Computed Optimization of a Minibinder Against a Phosphoglycerate Mutase

Target, a phosphoglycerate mutase from Gammaproteobacteria (possibly one domain of it): MKQLHLVRHAKSSWEHPELSDHQRPLNGRGRQAAPLVGRAMQAEIEVSGRETPQFFVSTARRARETFDGLSSGWLLLGEQVPNYDDALYTFDEADLINWIAAANDGLDSIALIGHNPAMTELANFLCPMLALSTLPTAGWLWFCFDYDSWDASVQSPGRGRCHTLYTPKSGKLL
Starting binder, a minibinder of 66 residues: SRRREIAERLARAYDDGELPDEETLDKQLEAFARRARRKLAGNEEAARRMEGMSPEEIYLEFAREV

Backbone model:
Amino acid sequence: MKQLHLVRHAKSSWEHPELSDHQRPLNGRGRQAAPLVGRAMQAEIEVSGRETPQFFVSTARRARETFDGLSSGWLLLGEQVPNYDDALYTFDEADLINWIAAANDGLDSIALIGHNPAMTELANFLCPMLALSTLPTAGWLWFCFDYDSWDASVQSPGRGRCHTLYTPKSGKLL
Amino acid sequence: SRRREIAERLARAYDDGELPDEETLDKQLEAFARRARRKLAGNEEAARRMEGMSPEEIYLEFAREV
């Protein structure tokens, strides 16, 4: 069984117009929200008895900072070193699907930190019944797949079951 | 302008109400255009029309269908 966690980076700042998009940091709200996501993920994964995911994170500064905040709220994650990957800095869900299809099948649980609209569109590809209008910043989705490979899990739409949807504003919604 | 209108629509749909900068807007529109071409590939009329359109034109024409 493969498990995929999707996290949209936390809320970012536009107070620094001299910075490129890639360099844009979190704002104050985003820095407050990221630890809450970490606590929520730890709590739900512990209740389920499932393994801690390996994190793969967009190289954008706001995604890196989201991981830092998330890990501070997830004490049992400890000192995991995330994998930063430029391929996750994308707005196109096709790039994420290709990335997942090529993921190491030795990893049964993966977490991605990335960007909209790619994250929202990916969620609806995996589980069309969600009919998600938008994944909010710092929103977390947890999918399960009844497949032994990542390629098979994303080969066609509708192969994911959504276990959890969490947002900092509303809490757990599934 | 059309471009500002598109940026406002995208901000409402995907980015918590904050407008993207020009570089980000370009990347989002290119991603949308690729998505539209994939989702509407089976519609011969739509596919033919998109051949001559910019990413901005594709968004304005097909955002409701995609």

Phosphoglycerate mutases are best known for interconverting 3- and 2-phosphoglycerate in glycolysis. Nothing described here was made or tested in a laboratory: the structures and the binding outcomes alike are predictions.

The site on the target combined three kinds of surface. Trp14, Tyr89 and Phe91 offered aromatic faces, with Pro17 and Pro117 nearby; Asp21, Asp92, Glu93 and Glu121 supplied negative charge; Arg8, Lys11 and Arg24 supplied positive charge. In the starting model, the binder's second helix lay over the target's Phe91, with Arg34, Arg35, Arg38 and Lys39 facing the acids. The binder's first helix and following loop reached the target's Arg8, Trp14, Pro117 and Thr134. Each round below altered the best design so far, called the parent.

1. The first round placed arginine in place of Lys27 and leucine in place of Ala46. Lys27, in the binder's second helix, packed against the target's Phe91; Ala46, in the third helix, had no steady target contact. Predicted affinity was much lower, and the parent was kept. No reliable pose emerged, so the contacts do not explain the loss. Arginine preserved the positive charge, and the larger Leu46 may have mattered as much.

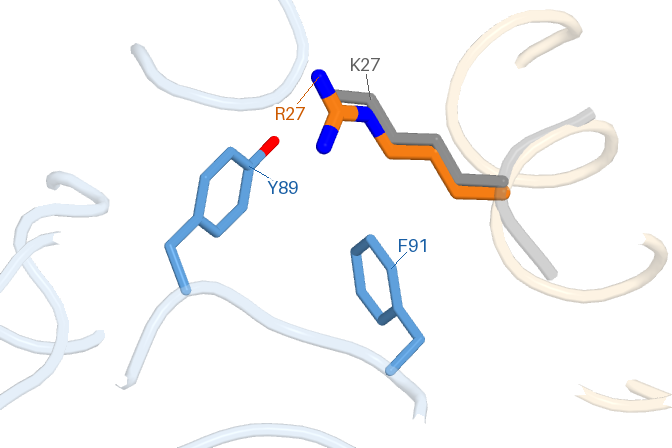
Arginine in place of the binder's Lys27, with the old side chain gray, the new one orange, and the target's Tyr89 and Phe91 blue. Dashes in these pictures mark polar contacts in a single prediction; the text counts only contacts that most of the models share.

2. Next came arginine in place of Glu18 and proline in place of Lys27. Glu18, in the loop after the first helix, lay against the target's Trp14, while Lys27 covered Phe91. The pair was a poorer predicted binder, and neither substitution was carried forward. The new contacts could not be read with confidence. Proline tends to disrupt a helix, which may have contributed, though the reversed charge at position 18 cannot be excluded.

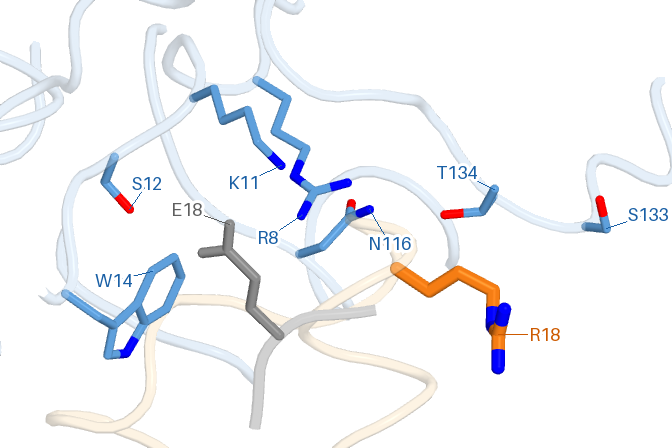
Arginine in place of the binder's Glu18, laid onto the earlier design's pose, near the target's Arg8, Lys11 and Trp14.

3. A single substitution followed: lysine in place of Arg38, a second-helix residue that formed salt bridges with the target's Asp92 and Glu93. It was predicted to be strongly deleterious, so Arg38 stayed. The model did not settle on a pose. Since lysine is also positively charged, charge alone was apparently not enough; arginine's larger charged group may be better suited to two neighboring acids.

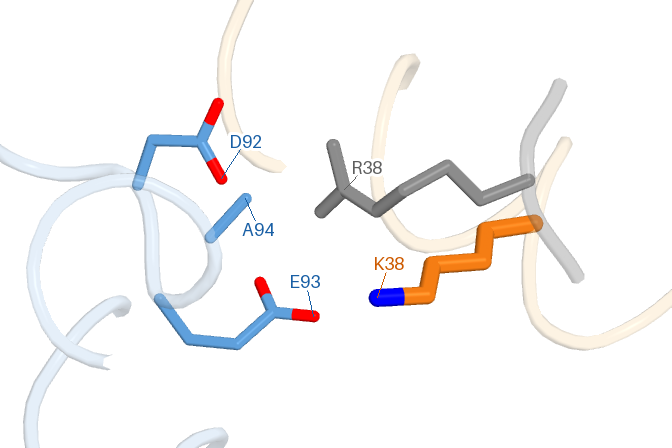
Lysine in place of the binder's Arg38, beside the target's Asp92, Glu93 and Ala94.

4. Lysine again took the place of Arg38, now with asparagine in place of Arg34, which packed against the target's Asp92 and formed a salt bridge with it. This too was expected to hurt binding badly, and the parent was unchanged. The interface could not be resolved. Asparagine has no charge to offer Asp92, a plausible handicap, but the lysine had already proved costly by itself in the predictions.

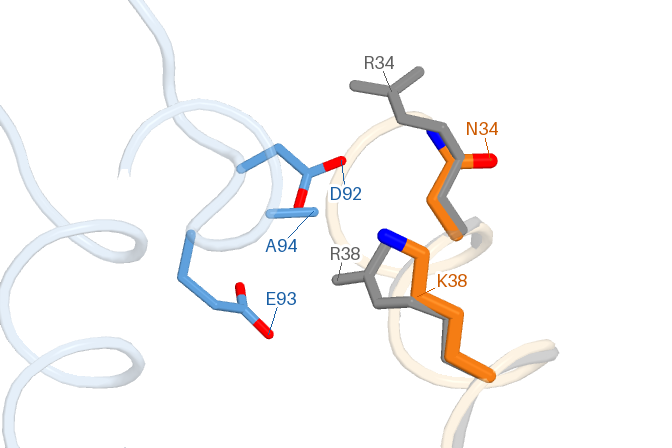
Lysine in place of the binder's Arg38 and asparagine in place of Arg34, laid onto the earlier design's pose near the target's Asp92 and Glu93.

5. The fifth round tested threonine in place of Ala31, whose small side chain, in the second helix, sat against the target's Phe91 and Asp92. Predicted affinity fell sharply, and Ala31 was retained. With no dependable pose to inspect, the reason must be inferred: threonine is bulkier and more polar, and there may be little room for it here.

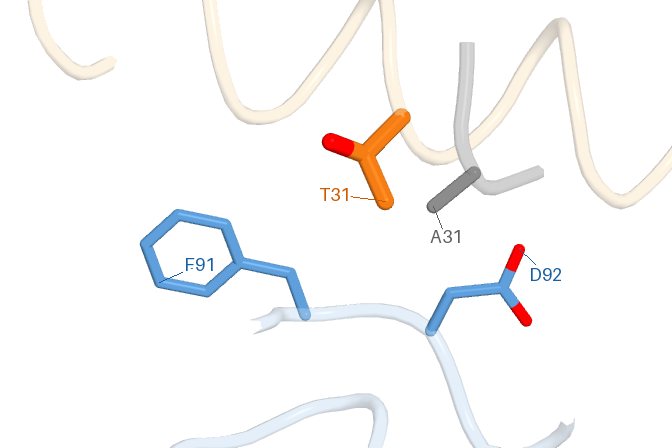
Threonine in place of the binder's Ala31, facing the target's Phe91 and Asp92.

6. Aspartate in place of Tyr14 was combined with arginine in place of Asp21. Tyr14, in the first helix, hydrogen-bonded through its backbone to the target's Arg8 and packed on Pro117; the binder's Asp21, in the loop, only grazed the target's own Asp21. The result was a far better predicted binder, and both substitutions entered the parent. Asp14 now formed a salt bridge with the target's Arg8. Arg21 packed on the target's Trp14, Pro17 and Arg24, and its side chain hydrogen-bonded to the backbone of His16 and Leu19, despite the like charge of Arg24. Better charge matching probably helped, but the two contributions cannot be separated.

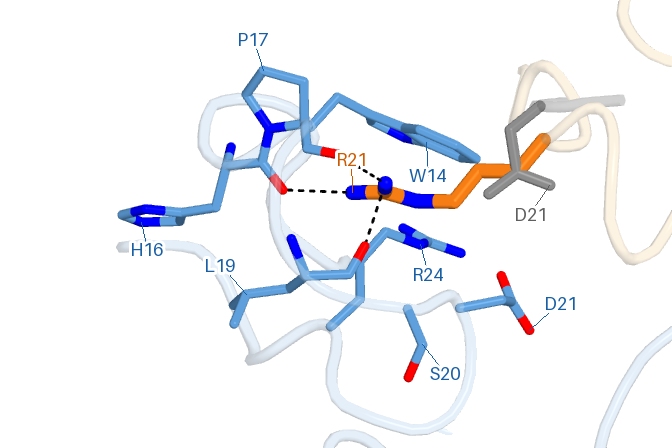
Arginine in place of the binder's Asp21, among the target's Trp14, His16, Pro17, Leu19 and Arg24.

7. From this new parent, threonine in place of Asp14 was paired with arginine in place of Glu23. Asp14 held its salt bridge with the target's Arg8, and Glu23 both packed on the target's Asp21 and bonded to its backbone. The pair was expected to hurt considerably, and was dropped. No trustworthy contacts were available for either newcomer. Threonine cannot supply the negative charge that had faced Arg8, one likely factor among the two changes.

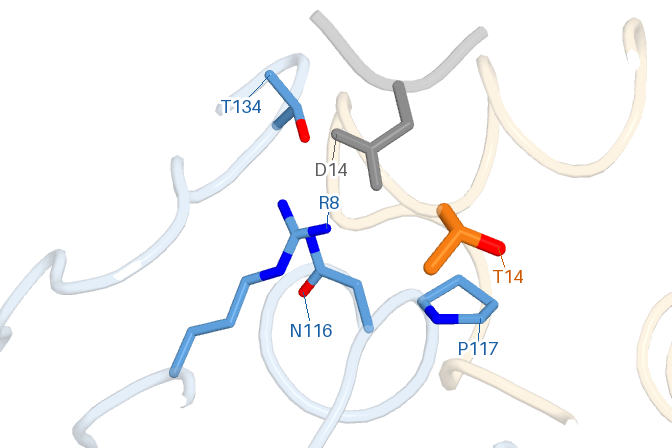
Threonine in place of the binder's Asp14, laid onto the earlier design's pose near the target's Arg8, Asn116 and Pro117.

8. Glutamine in place of Arg21 and valine in place of Arg35 were tried together. Arg21 held the loop contacts described above; Arg35, in the second helix, bonded to the backbone of the target's Phe91, packed on Glu93 and Glu121, and formed a salt bridge with Glu93. Predicted affinity was far lower, leaving the parent intact. The binding mode was uncertain. Valine can neither hydrogen-bond through its side chain nor pair with an acid, which probably counted against it.

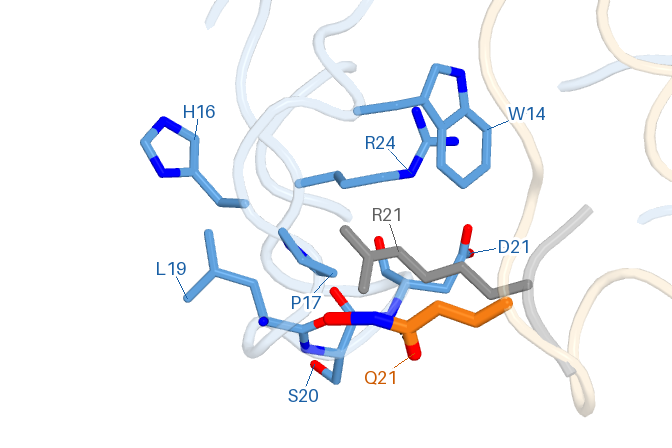
Glutamine in place of the binder's Arg21, near the target's Trp14, His16, Pro17 and Leu19.

9. Isoleucine in place of Pro20 joined asparagine in place of Lys39. Pro20, in the loop, made only marginal contact with the target's Trp14, whereas Lys39, in the second helix, formed a salt bridge with Glu121. Together they gave a poorer predicted binder, and neither was kept. Ile20 remained marginal, and Asn39 had no steady contact. The binder's Leu19 took over packing on Trp14 from Glu18. Loss of the charge pairing with Glu121 is a reasonable, though unisolated, explanation.

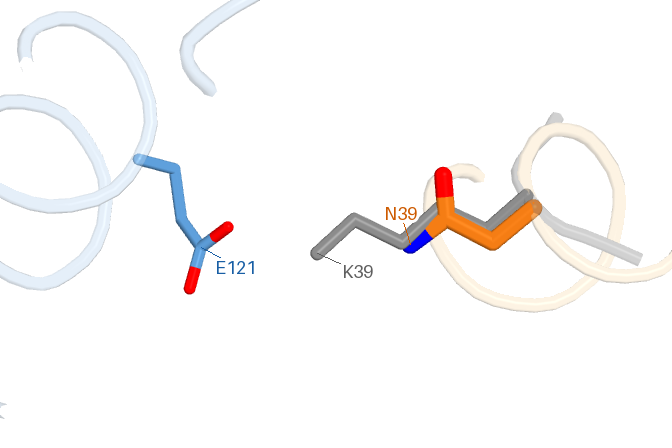
Asparagine in place of the binder's Lys39, opposite the target's Glu121.

10. This round put phenylalanine in place of Asp15 and arginine in place of Lys27. Asp15, in the loop, lay at the edge of the target's Thr134 and Pro136; Lys27 packed on Phe91. The combination was predicted to be beneficial, and both changes were carried forward. Phe15 now packed on the target's Trp14, and Arg27 kept Phe91 while its side chain bonded to the backbone of Tyr89. Asp14 exchanged its salt bridge with Arg8 for a backbone hydrogen bond, and Arg21 moved off Trp14. An aromatic partner for Trp14 may have helped, but Arg27 shares any credit.

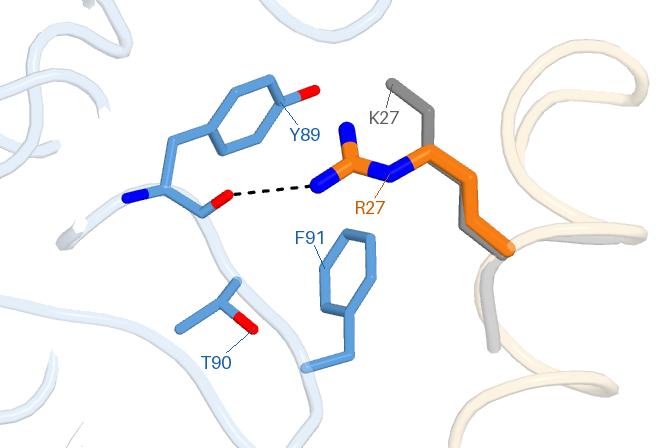
Arginine in place of the binder's Lys27, near the target's Tyr89, Thr90 and Phe91.

11. Tyrosine in place of Arg27 accompanied histidine in place of Gln28. Arg27 had the Tyr89 and Phe91 contacts just described, and Gln28, its neighbor in the helix, also packed on Phe91. This was a much poorer predicted binder, so the parent stood. Its pose was too uncertain to interpret. Tyrosine gave up arginine's positive charge, but the contacts do not show which change did the harm.

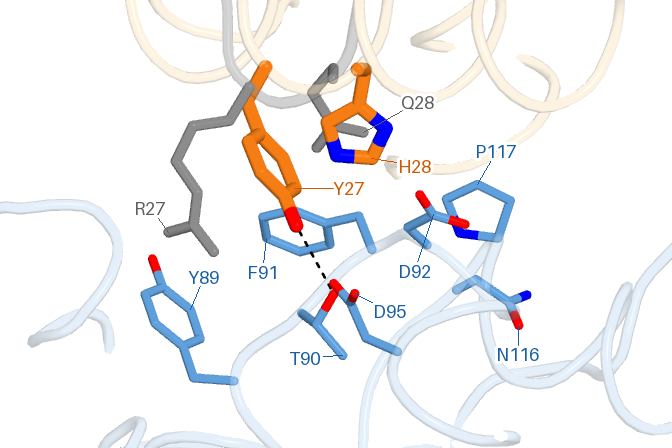
Tyrosine in place of the binder's Arg27 and histidine in place of Gln28, near the target's Tyr89, Phe91 and Pro117.

12. Leucine in place of Phe15 was tested with aspartate in place of Arg21. Phe15 packed on the target's Trp14; Arg21 packed on Pro17, Asp21 and Arg24 and bonded to the backbone of His16 and Leu19. Binding was expected to suffer greatly, and both residues were retained. Leu15 lost Trp14 and merely skirted Arg8, while the binder's Asp21 faced the target's Asp21. Glu23 also lost its contacts with Ser20 and Asp21, despite a new hydrogen bond from Thr24 to Asp21 and packing of Arg27 on Tyr89. Repulsion between the two aspartates probably contributed.

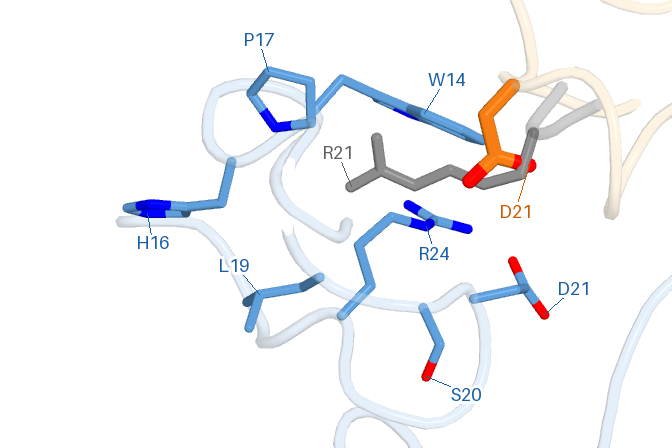
Aspartate in place of the binder's Arg21, near the target's His16, Pro17, Leu19, Asp21 and Arg24.

13. Here tryptophan in place of Glu18 was combined with glutamine in place of Arg34. Glu18 packed on the target's Trp14, and Arg34 formed a salt bridge with Asp92. Predicted affinity dropped a long way, and the parent was not replaced. The computed complex gave no clear contacts. Glutamine is uncharged and cannot replace the salt bridge, a likely cost, although the bulky Trp18 may also have been unwelcome.

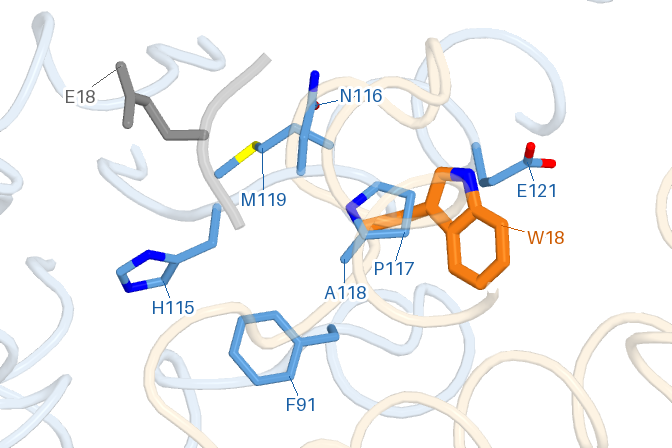
Tryptophan in place of the binder's Glu18, laid onto the earlier design's pose, with the target's Phe91, Asn116, Pro117 and Glu121 shown.

14. Valine in place of Arg21 and methionine in place of Arg35 removed two arginines at once. The first held the target's loop around Pro17 and Leu19; the second bonded to Phe91's backbone and paired with Glu93. The double change was predicted to be highly deleterious and went no further. No firm pose was obtained. Neither replacement carries a charge or a side chain suited to such polar contacts, which may account for the loss.

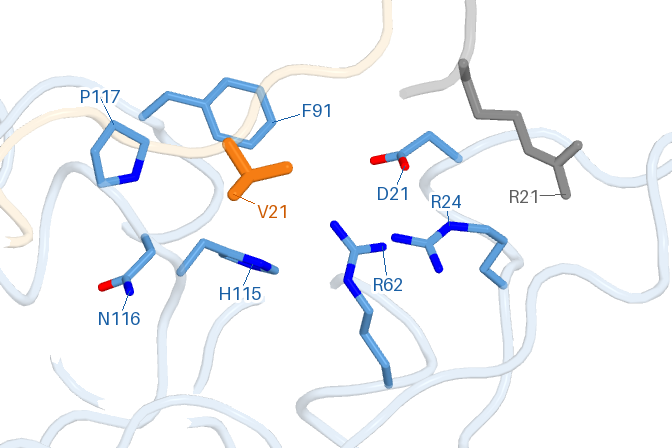
Valine in place of the binder's Arg21, laid onto the earlier design's pose, with the target's Asp21, Arg24 and Phe91 shown.

15. Glutamate in place of Asp14 and arginine in place of Glu18 came next. Asp14 made its backbone hydrogen bond to the target's Arg8, and Glu18 packed on Trp14. The outcome was a far poorer predicted binder, and the parent was kept. The whole pose shifted: Glu14 retained the backbone bond, Arg18 packed on Phe91 instead, and Arg21 lost Pro17 and its bonds to His16 and Leu19. The reversed charge at position 18 may have disturbed the loop, but the longer Glu14 is an equal suspect.

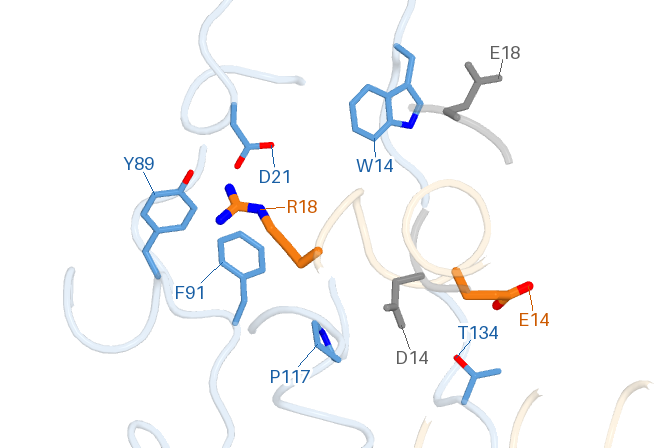
Glutamate in place of the binder's Asp14 and arginine in place of Glu18, near the target's Trp14, Phe91 and Thr134.

16. Proline in place of Glu22 was paired with leucine in place of Gln28. Glu22, in the second helix, had no steady target contact; Gln28 packed on Phe91. The pair was expected to help, and both residues joined the parent. Pro22 still touched nothing steadily, while Leu28 packed on both Phe91 and Pro117. Asp14 gained packing on Asn116, though Arg21 lost Pro17 and Glu23 lost its contacts with Ser20 and Asp21. Leucine's nonpolar side chain suits Phe91 and Pro117, but proline's share is unknown.

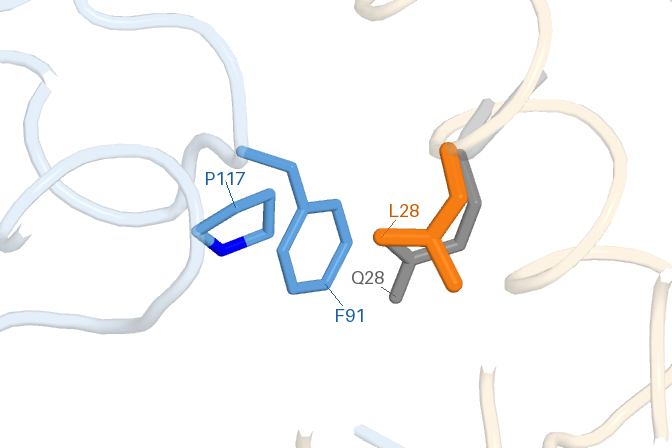
Leucine in place of the binder's Gln28, against the target's Phe91 and Pro117.

17. Asparagine in place of Arg27 and tyrosine in place of Arg35 followed. Arg27 bonded to Tyr89's backbone and packed on Phe91; Arg35 bonded to Phe91's backbone and formed salt bridges with Glu93 and Glu121. Predicted affinity was much lower, so both arginines remained. The contacts could not be placed reliably. Tyrosine cannot offer the positive charge that the two glutamates had been facing, a probable part of the loss.

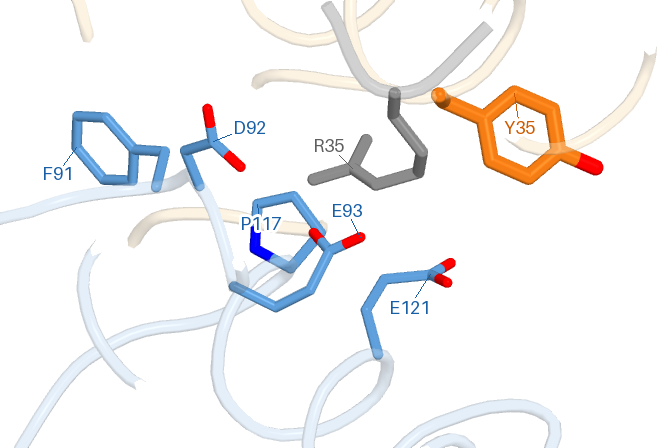
Tyrosine in place of the binder's Arg35, laid onto the earlier design's pose near the target's Phe91, Glu93 and Glu121.

18. Glycine in place of Ala11 was tested alone. Ala11, in the first helix, had no steady target contact. This was a better predicted binder, and Gly11 was carried forward. Glycine itself touched nothing steadily, but Asp16 gained a hydrogen bond to the target's Trp14 and Arg21 again packed on Pro17. How a change away from the interface led to these gains is not evident from the contacts.

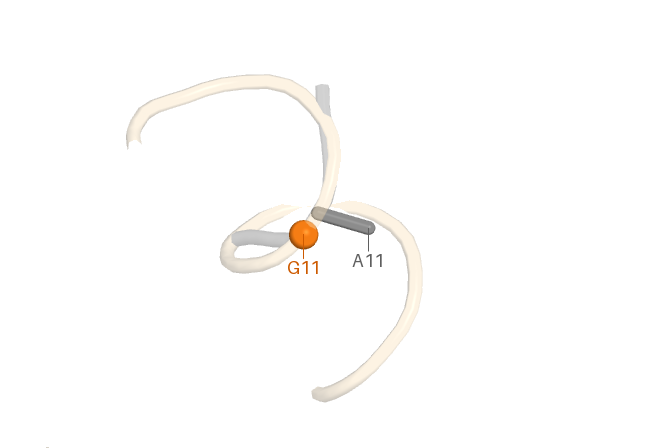
Glycine in place of the binder's Ala11, with no target residue close enough to be drawn.

19. Glutamine in place of Glu18 was also tested alone, at the loop position that packed on the target's Trp14. It was predicted to be essentially neutral, and the parent kept Glu18. Gln18 packed on Trp14 as before. The two side chains are similar in size, so the negative charge seems to matter little here.

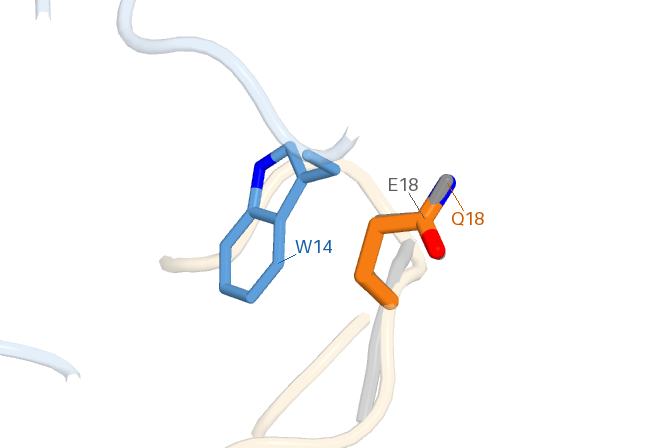
Glutamine in place of the binder's Glu18, beside the target's Trp14.

The best design was therefore the parent from round 18. It differed from the start by Gly11, Asp14, Phe15, Arg21, Pro22, Arg27 and Leu28, and was a far better predicted binder, with a confidently modelled interface.

Final binder: SRRREIAERLGRADFDGELPRPETLDRLLEAFARRARRKLAGNEEAARRMEGMSPEEIYLEFAREV

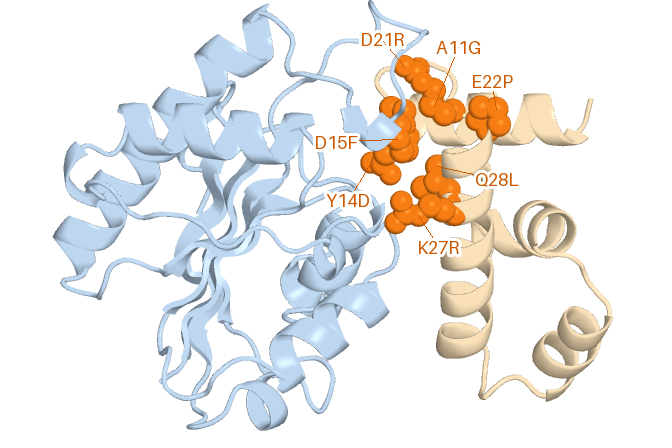
The whole final complex, with the target pale blue, the binder pale orange, and the side chains that differ from the start shown as orange spheres.

Taken together, the predictions favored a second helix rich in arginine against the target's acids. Arg34 faced Asp92, Arg35 faced Glu93 and Glu121, and Arg38 faced Asp92 and Glu93. Uncharged replacements at 34 and 35 always accompanied large predicted losses, though always alongside another change; at 38, even lysine alone was poor. A positive charge at 39, opposite Glu121, also appeared useful. Between these residues, position 31 favored small alanine over threonine, and position 28 favored a nonpolar leucine against Phe91 and Pro117.

In the loop, the predictions favored arginine at 21, reaching the backbone of His16 and Leu19, and an aromatic residue at 15 against Trp14. Aspartate at 14 suited the neighborhood of Arg8 and Asn116. Position 18 accepted glutamate or glutamine, whereas arginine and tryptophan appeared only in losing pairs. Arginine at 27 was favored in the later designs, but had failed beside Leu46 in the first, so its value may depend on context. The benefit of glycine at 11 was isolated but unexplained. Above all, the predictions advise against removing the arginines that face the acids, crowding Phe91 at position 31, or setting an acid at 21 against the target's Asp21.